# Nanobody mutations at the surface of a PTS sugar transporter IIB subunit

The target was subunit IIB of a PTS sugar transporter from Bacillota, a component of the bacterial system that phosphorylates sugars during uptake.

Target sequence: MRIMLVCAGGMSTSILVLKMQEACKKQNIKNEIWAIDYCSIKRYVGKVDIVLIAPQIANYISDIQHIMKKETKVYKIEEQAYGLMNGEKILESAMKKYEMEKDCE

Starting nanobody (VHH) sequence: QVQLQESGGGLVQAGGSLRLSCAASGNLSNIVIMGWYRQAPGKERELVAGILTDGRTYYADSVKGRFTISRDNAKNTVYLQMNSLKPEDTAVYYCAVLERRNGIVFIPDPYWGQGTQVTVSS

The predicted pose of the binder on its target:
Amino acid sequence: MRIMLVCAGGMSTSILVLKMQEACKKQNIKNEIWAIDYCSIKRYVGKVDIVLIAPQIANYISDIQHIMKKETKVYKIEEQAYGLMNGEKILESAMKKYEMEKDCE
Amino acid sequence: QVQLQESGGGLVQAGGSLRLSCAASGNLSNIVIMGWYRQAPGKERELVAGILTDGRTYYADSVKGRFTISRDNAKNTVYLQMNSLKPEDTAVYYCAVLERRNGIVFIPDPYWGQGTQVTVSS
């Protein structure tokens, strides 16, 4: 899957990307994971399966859902997991939500 | 381009300490993270510690409380102080630099150093 983290210019999502990649290696899962600032979001329309939004910009979630393709899933990163830099929990939660919502379509 | 020069590896008894150094040179303007990975025989390279350009640090759970990463900005050098070393810490340690590509996207694809061997005997 193609998983993109979106932030407001902070560096915390860089650490989360690294930790999520480590979790994929441990589980032998092949995902593409990267991060951008919100200002670049339109460049990635049609190129992403899952968008994960940093808590600091959660107020943009509706705008992001409107910009993305309808098949692209947009989720907010949970504040506690974000603050602890728990990439494994963030990856597992995102993949679980994606499979549940894909099945309901 | 970023060039990395590592030093400080070696052989040490369990419970001992080592300090690794990595000096960075070249175009350093897009660096987001400097850090350390390690690779034990037969295993994939794993993240050990990193330091962000804003000074925040992070560690793998297996090294928390024993390893400390630090940076000398004047020398563009990152250090890994490894205390209370265990045989399972035996690996080749790689300095890593991660950048934002084109100033826009962070992809977790480091520039790597040559690696330095750390061997911890029991």

The site comprised a helix running from Met11 to Lys25, the loop preceding it, a neighboring strand ending at Asp37, and a second helical stretch containing Ser40 and Arg43. Numbering is sequential along each chain and follows no antibody scheme. All structures and outcomes described here were computed, and none was checked by experiment. Each variant was made from, and compared with, the best design so far, termed the parent.

## CDR3 and CDR1 beside the strand and helix

The I107R variant was predicted to bind far worse than the starting design. Binder Ile107, in CDR3, had only grazed target Trp34, and the arginine variant could not be placed reliably. So slight a contact does not explain the loss, although a long, charged side chain may have disturbed the loop's conformation.

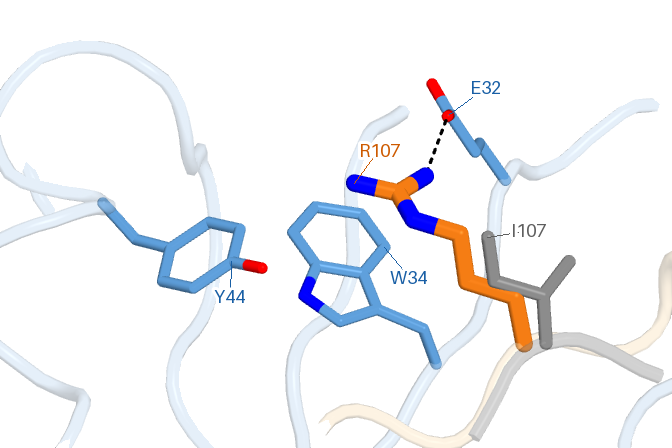
I107R near target Glu32, Trp34 and Tyr44, with the old side chain in gray, the new one in orange and target residues in blue. Each close-up shows one of several predicted models, with close polar atoms joined by dashes; only those that persist from model to model count as bonds in the text.

I33F was strongly disfavored by the calculation. Binder Ile33, in CDR1, had rested against Ser14 of the target helix, whereas phenylalanine gave no dependable model of the complex. The space against the helix may have been too tight for a rigid aromatic ring.

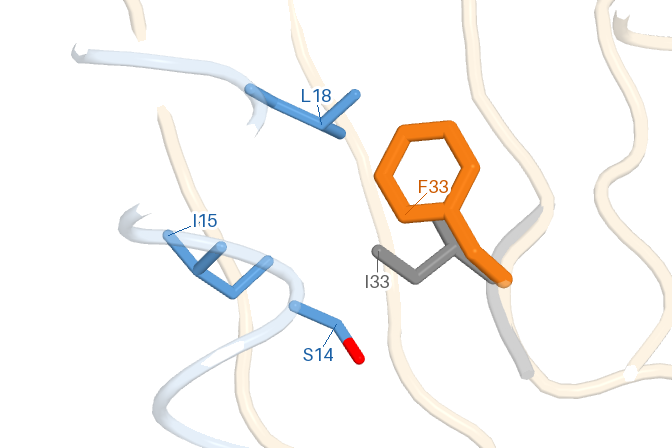
I33F, laid onto the parent's pose, beside target Ser14, Ile15 and Leu18.

T53V + I104G was predicted to bind better and became the parent. In CDR2, valine kept threonine's contact with target Met11 while replacing a hydroxyl with a methyl group, a reasonable match for methionine. In CDR3, Ile104 had only skimmed the target around Asp37, Ser40, Arg43 and Tyr44, and glycine remained marginally in contact. Elsewhere, the backbone of binder Gly103 gained a hydrogen bond to target Ser40 and binder Arg100 gained one to target Ser14, while binder Val105 lost its packing against target Trp34. Glycine may have let the loop settle differently, but the contributions of the two mutations were not separated.

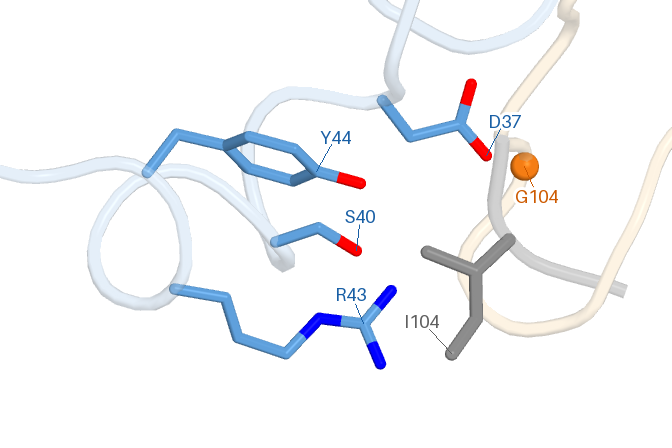
I104G with target Asp37, Ser40, Arg43 and Tyr44.

## CDR2 and neighboring loops along the helix

Y58F + P108L was predicted to bind much worse, and the parent was kept. Binder Tyr58, in CDR2, had lain against target Ile15 and Lys19, and CDR3 Pro108 against target Val17 and Gln21. The variant's position on the target was uncertain. Phenylalanine removed only a hydroxyl, whereas leucine changed both side-chain shape and backbone constraint, making P108L the more plausible cause.

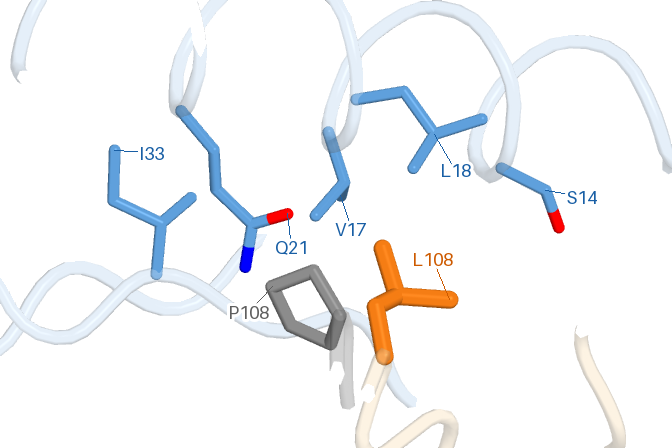
P108L among target Ser14, Val17, Leu18, Gln21 and Ile33.

The calculation also heavily disfavored I33N + Y58V. In this parent, binder Ile33 touched target Ser14 and Leu18, and binder Tyr58 covered target Ile15 and Lys19. No reliable complex emerged with the replacements. Asparagine introduced a polar amide and valine removed a broad ring, so either could have left the greasy face of the helix poorly covered.

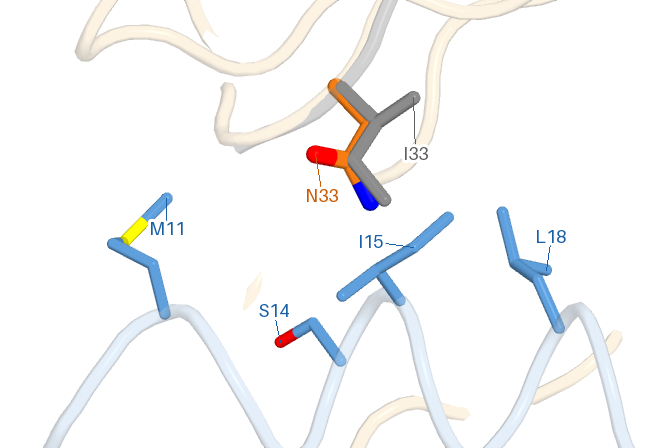
I33N, superimposed on the parent's pose, with target Met11, Ser14, Ile15 and Leu18.

For R56I, predicted binding was far worse. Binder Arg56, in CDR2, had formed a hydrogen bond to target Ser12, and the isoleucine variant had no well-defined placement. Isoleucine cannot make that side-chain bond, but it also branches close to the backbone, so this result alone did not establish that the bond was needed.

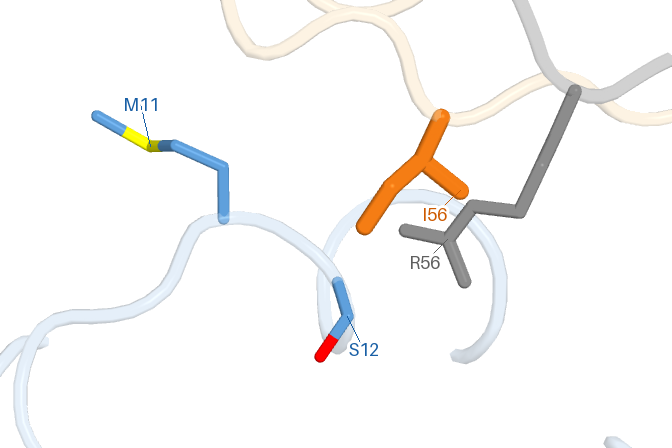
R56I next to target Met11 and Ser12.

Y58F + N102P was strongly favored by the calculation and was carried forward. Binder Phe58 retained the contacts with target Ile15 and Lys19 and also reached Leu18. Pro102 in CDR3, like the asparagine before it, only brushed target Arg43. Binder Arg100 exchanged its hydrogen bond to target Ser14 for one to the backbone of target Gly9, and binder Ile33 lost contact with Leu18.

A less polar ring may have suited the helix, and proline may have stiffened CDR3 in a useful shape, but neither was tested alone. The tolerance of Phe58 here pointed further toward P108L as the liability in the earlier pair.

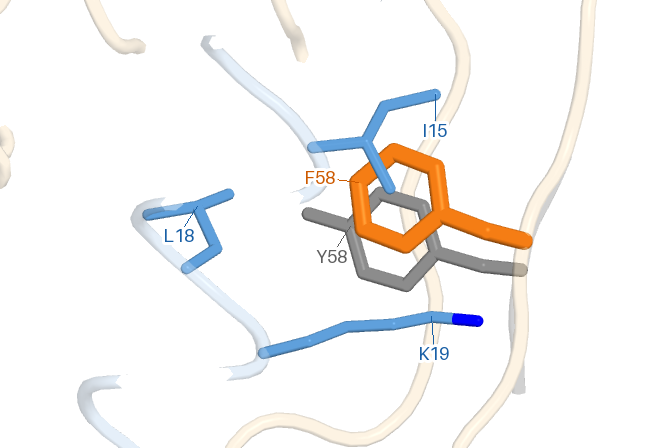
Y58F against target Ile15, Leu18 and Lys19.

R56L left predicted binding about the same, so the parent kept Arg56. The hydrogen bond to target Ser12 gave way to a nonpolar contact between leucine and target Ile15, which may have compensated for it. The bond was therefore dispensable in this background. The contrast with isoleucine could reflect the different branching or the different parent.

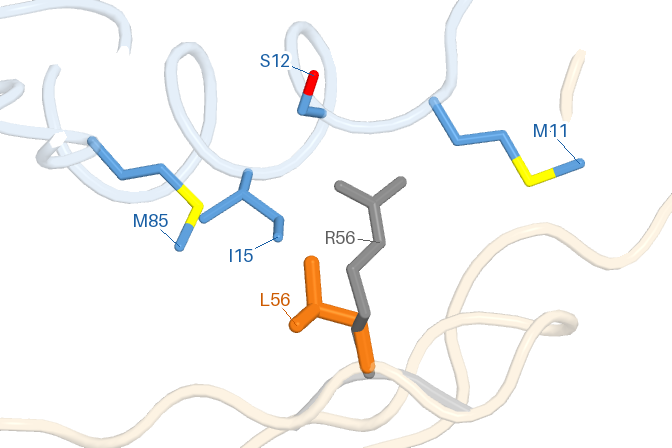
R56L with target Met11, Ser12, Ile15 and Met85.

I33A + G104P was predicted to bind far worse. Binder Ile33 had contacted target Ser14, and binder Gly104 had lightly touched target Ala35, Ile36 and Asp37. The variant could not be docked with confidence. Alanine may have left a gap against the helix, or proline may have forbidden a backbone conformation available to glycine.

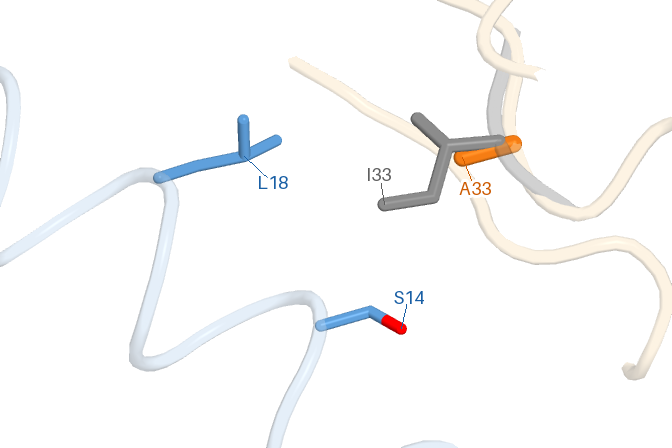
I33A, overlaid on the parent's pose, near target Ser14 and Leu18.

The calculation strongly disfavored L52F + F58Y. In CDR2, Leu52 had fitted against target Met11 and Ile15, and Phe58 against target Ile15, Leu18 and Lys19, but the variant yielded no trustworthy arrangement. Because earlier parents had accommodated Tyr58, crowding by the larger ring at position 52 was the likelier explanation. The restored hydroxyl may also have contributed.

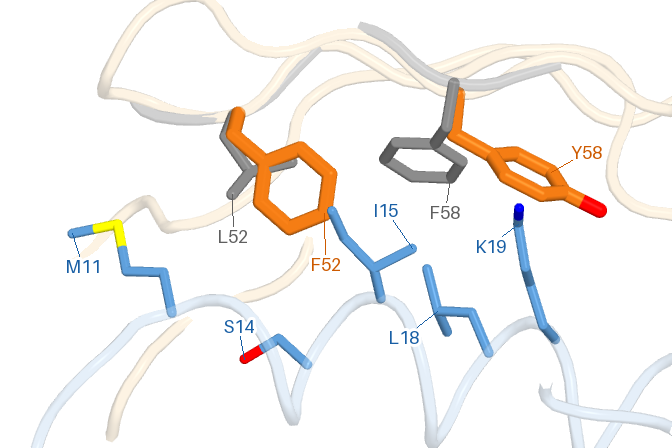
L52F + F58Y, laid onto the parent's pose, with target Met11, Ser14, Ile15, Leu18 and Lys19.

## CDR3 across the strand edge and helix

V105T was predicted to bind worse and was not retained. Binder Val105 had made glancing contacts with target Ala35, Ile36 and Tyr44, while threonine sat more firmly against Ile36. The closer contact did not account for the outcome. One possibility is that a hydroxyl beside a nonpolar side chain lost access to water without gaining a partner.

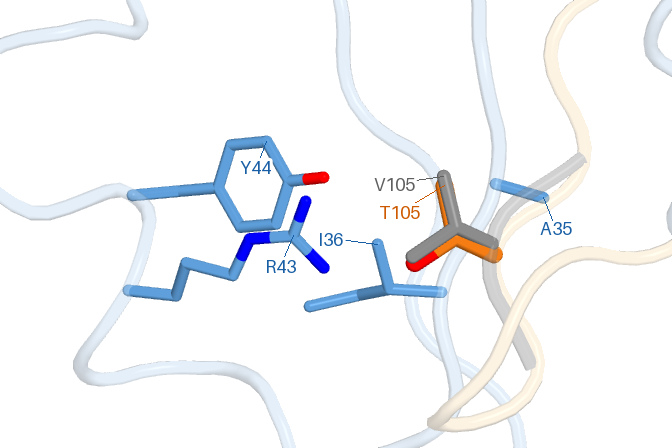
V105T beside target Ala35, Ile36, Arg43 and Tyr44.

R100P + G103S fared far worse in the calculation. Binder Arg100 had formed a salt bridge with target Asp37 and a hydrogen bond to the backbone of target Gly9. The backbone of binder Gly103 had bonded to the Asp37 backbone and to target Ser40. The variant's binding mode was unresolved. Proline removed the positive charge and serine added a side chain at a close backbone approach, and either could have disrupted this polar network.

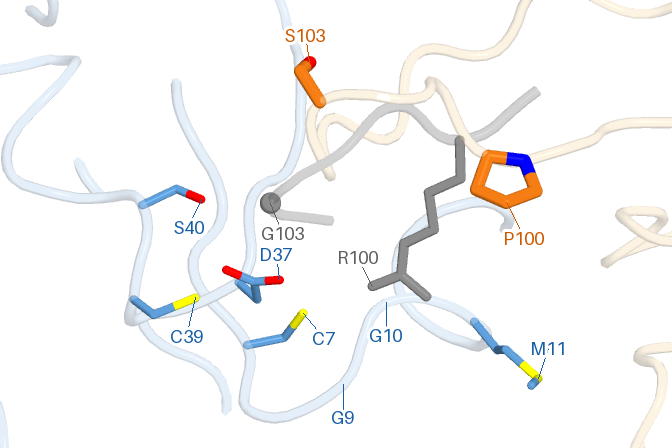
R100P + G103S near target Gly9, Gly10, Asp37, Cys39 and Ser40.

A large loss of binding was also predicted for R100A + F106D. Alanine could not reproduce the bonds from binder Arg100 to target Asp37 and Gly9. Binder Phe106 had lain across target Ser14, Val17 and Leu18 while pairing its backbone with that of target Ala35. No credible pose was obtained. Aspartate would have brought a charge to a largely hydrophobic patch, although its effect could not be separated from the loss of arginine.

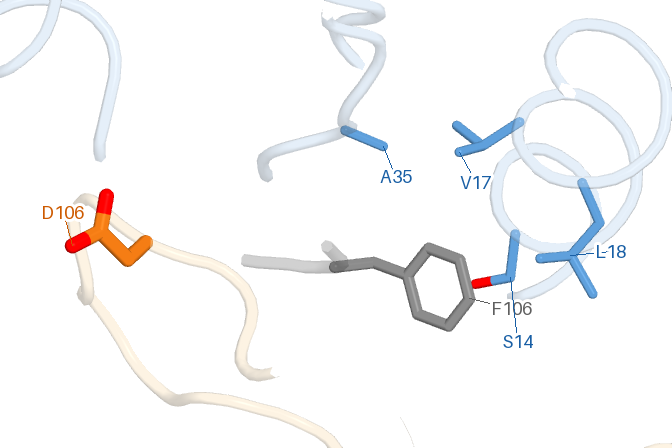
F106D, superimposed on the parent's pose, with target Ser14, Val17, Leu18 and Ala35.

V53I + G103A was disfavored by the calculation. Binder Ile53 maintained valine's contact with target Met11. Binder Ala103 kept the backbone hydrogen bond to target Ser40 but lost the backbone pairing with target Asp37. This suggested that even a methyl group hindered the loop's approach, though a cost from the larger residue at position 53 was not excluded.

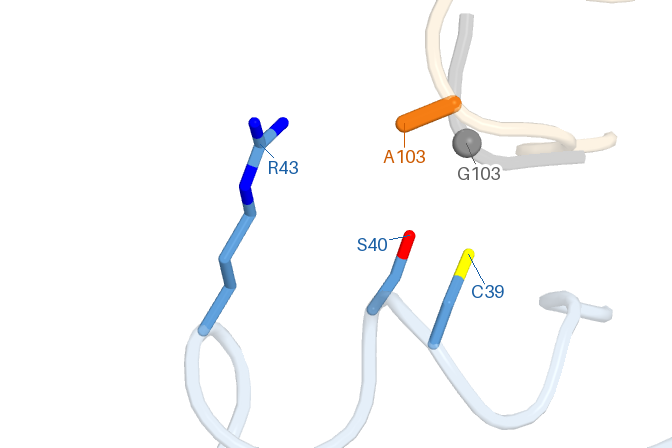
G103A close to target Cys39, Ser40 and Arg43.

L98T + P102G was predicted to bind much worse. Binder Leu98, in CDR3, had contacted target Leu18, whereas binder Pro102 had scarcely reached target Arg43. The modelled placement of the variant was unreliable. The shorter, more polar threonine may have covered Leu18 poorly, and glycine may have loosened a loop that proline had restrained.

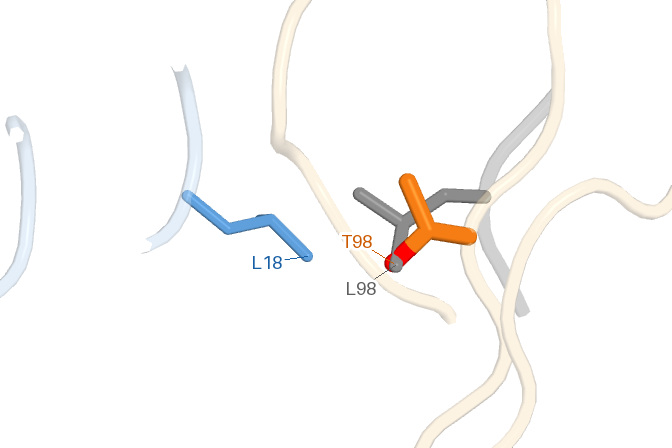
L98T opposite target Leu18.

The calculation weighed heavily against V105F + F106Y. Binder Val105 had lightly touched target Ala35, Ile36 and Tyr44, and binder Phe106 had bridged the target helix and the Ala35 backbone. Enlarging both neighbors left no convincing complex. A ring at position 105 may have crowded the strand, or the added hydroxyl at 106 may have fitted poorly against the helix.

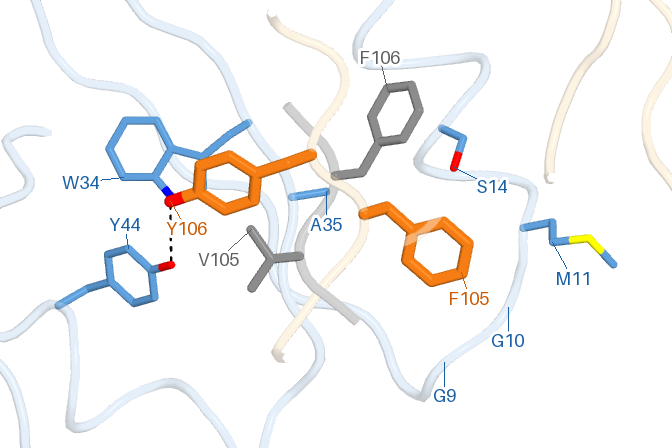
V105F + F106Y near target Gly9, Gly10, Met11, Ser14, Trp34, Ala35 and Tyr44.

L98F was predicted to bind better and became the parent. Like leucine, binder Phe98 contacted target Leu18. Because this was a single mutation, the gain could be assigned to it. The broader ring probably covered the same hydrophobic side chain more fully, consistent with the poor result for the threonine-containing variant.

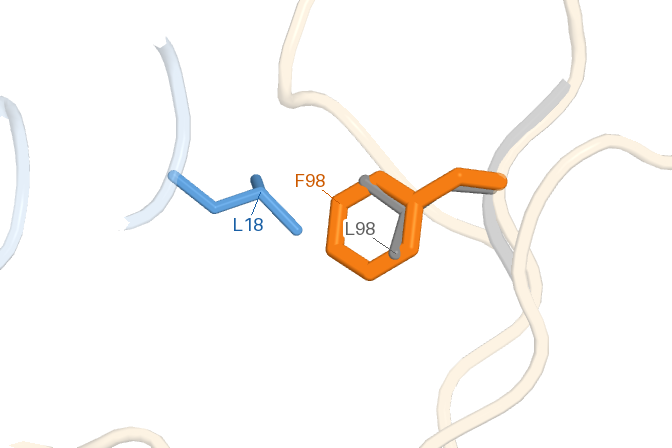
L98F against target Leu18.

## The assembled interface

The best design overall carried T53V + Y58F + L98F + N102P + I104G. It was predicted to bind far better than the starting nanobody, and its interface was modelled with confidence.

Final sequence: QVQLQESGGGLVQAGGSLRLSCAASGNLSNIVIMGWYRQAPGKERELVAGILVDGRTFYADSVKGRFTISRDNAKNTVYLQMNSLKPEDTAVYYCAVFERRPGGVFIPDPYWGQGTQVTVSS

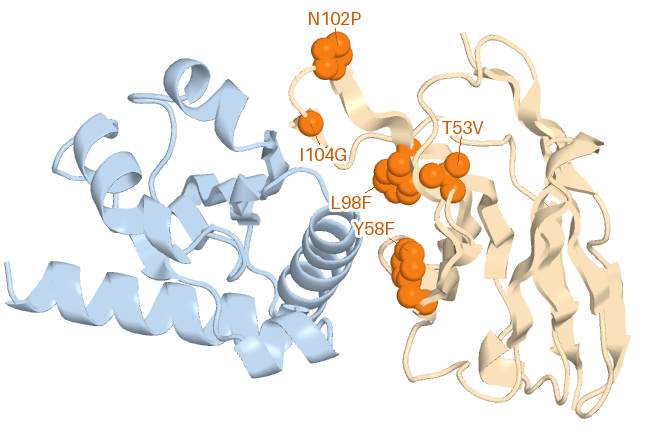
The whole final complex, with the target in pale blue, the binder in pale orange and side chains that differ from the start as orange spheres.

The predictions favored nonpolar coverage of the target helix. Target Leu18 was surrounded by binder Ile33, Phe58, Phe98 and Phe106. Target Met11 was met by binder Val32, Leu52, Val53 and Asp54, target Ile15 by Leu52 and Phe58, and target Val17 by Phe106 and Pro108. Framework Arg45 and Leu47, which were never varied, added backbone hydrogen bonds to target Lys25 and Glu22, respectively.

Around target Asp37, the favored arrangement was polar and depended on the backbone. Binder Arg100 supplied the complementary charge and bonded to the backbone of target Gly9 and Gly10, while binder Gly103 bonded to target Asp37 and Ser40. The favored loop also held proline at 102, glycine at 104 and valine at 105. Position 56 accepted either arginine or leucine.

The calculations argued against phenylalanine at 33, isoleucine at 56, threonine at 105 and arginine at 107, each tested alone. Paired mutations gave less direct grounds for avoiding smaller residues at 33, a ring at 52, any side chain at 103, added polarity at 98 or 106, and replacement of Arg100 or Pro108. Overall, the predictions favored closely sized hydrophobic side chains along the helix, with an arginine and an unobstructed CDR3 backbone facing Asp37.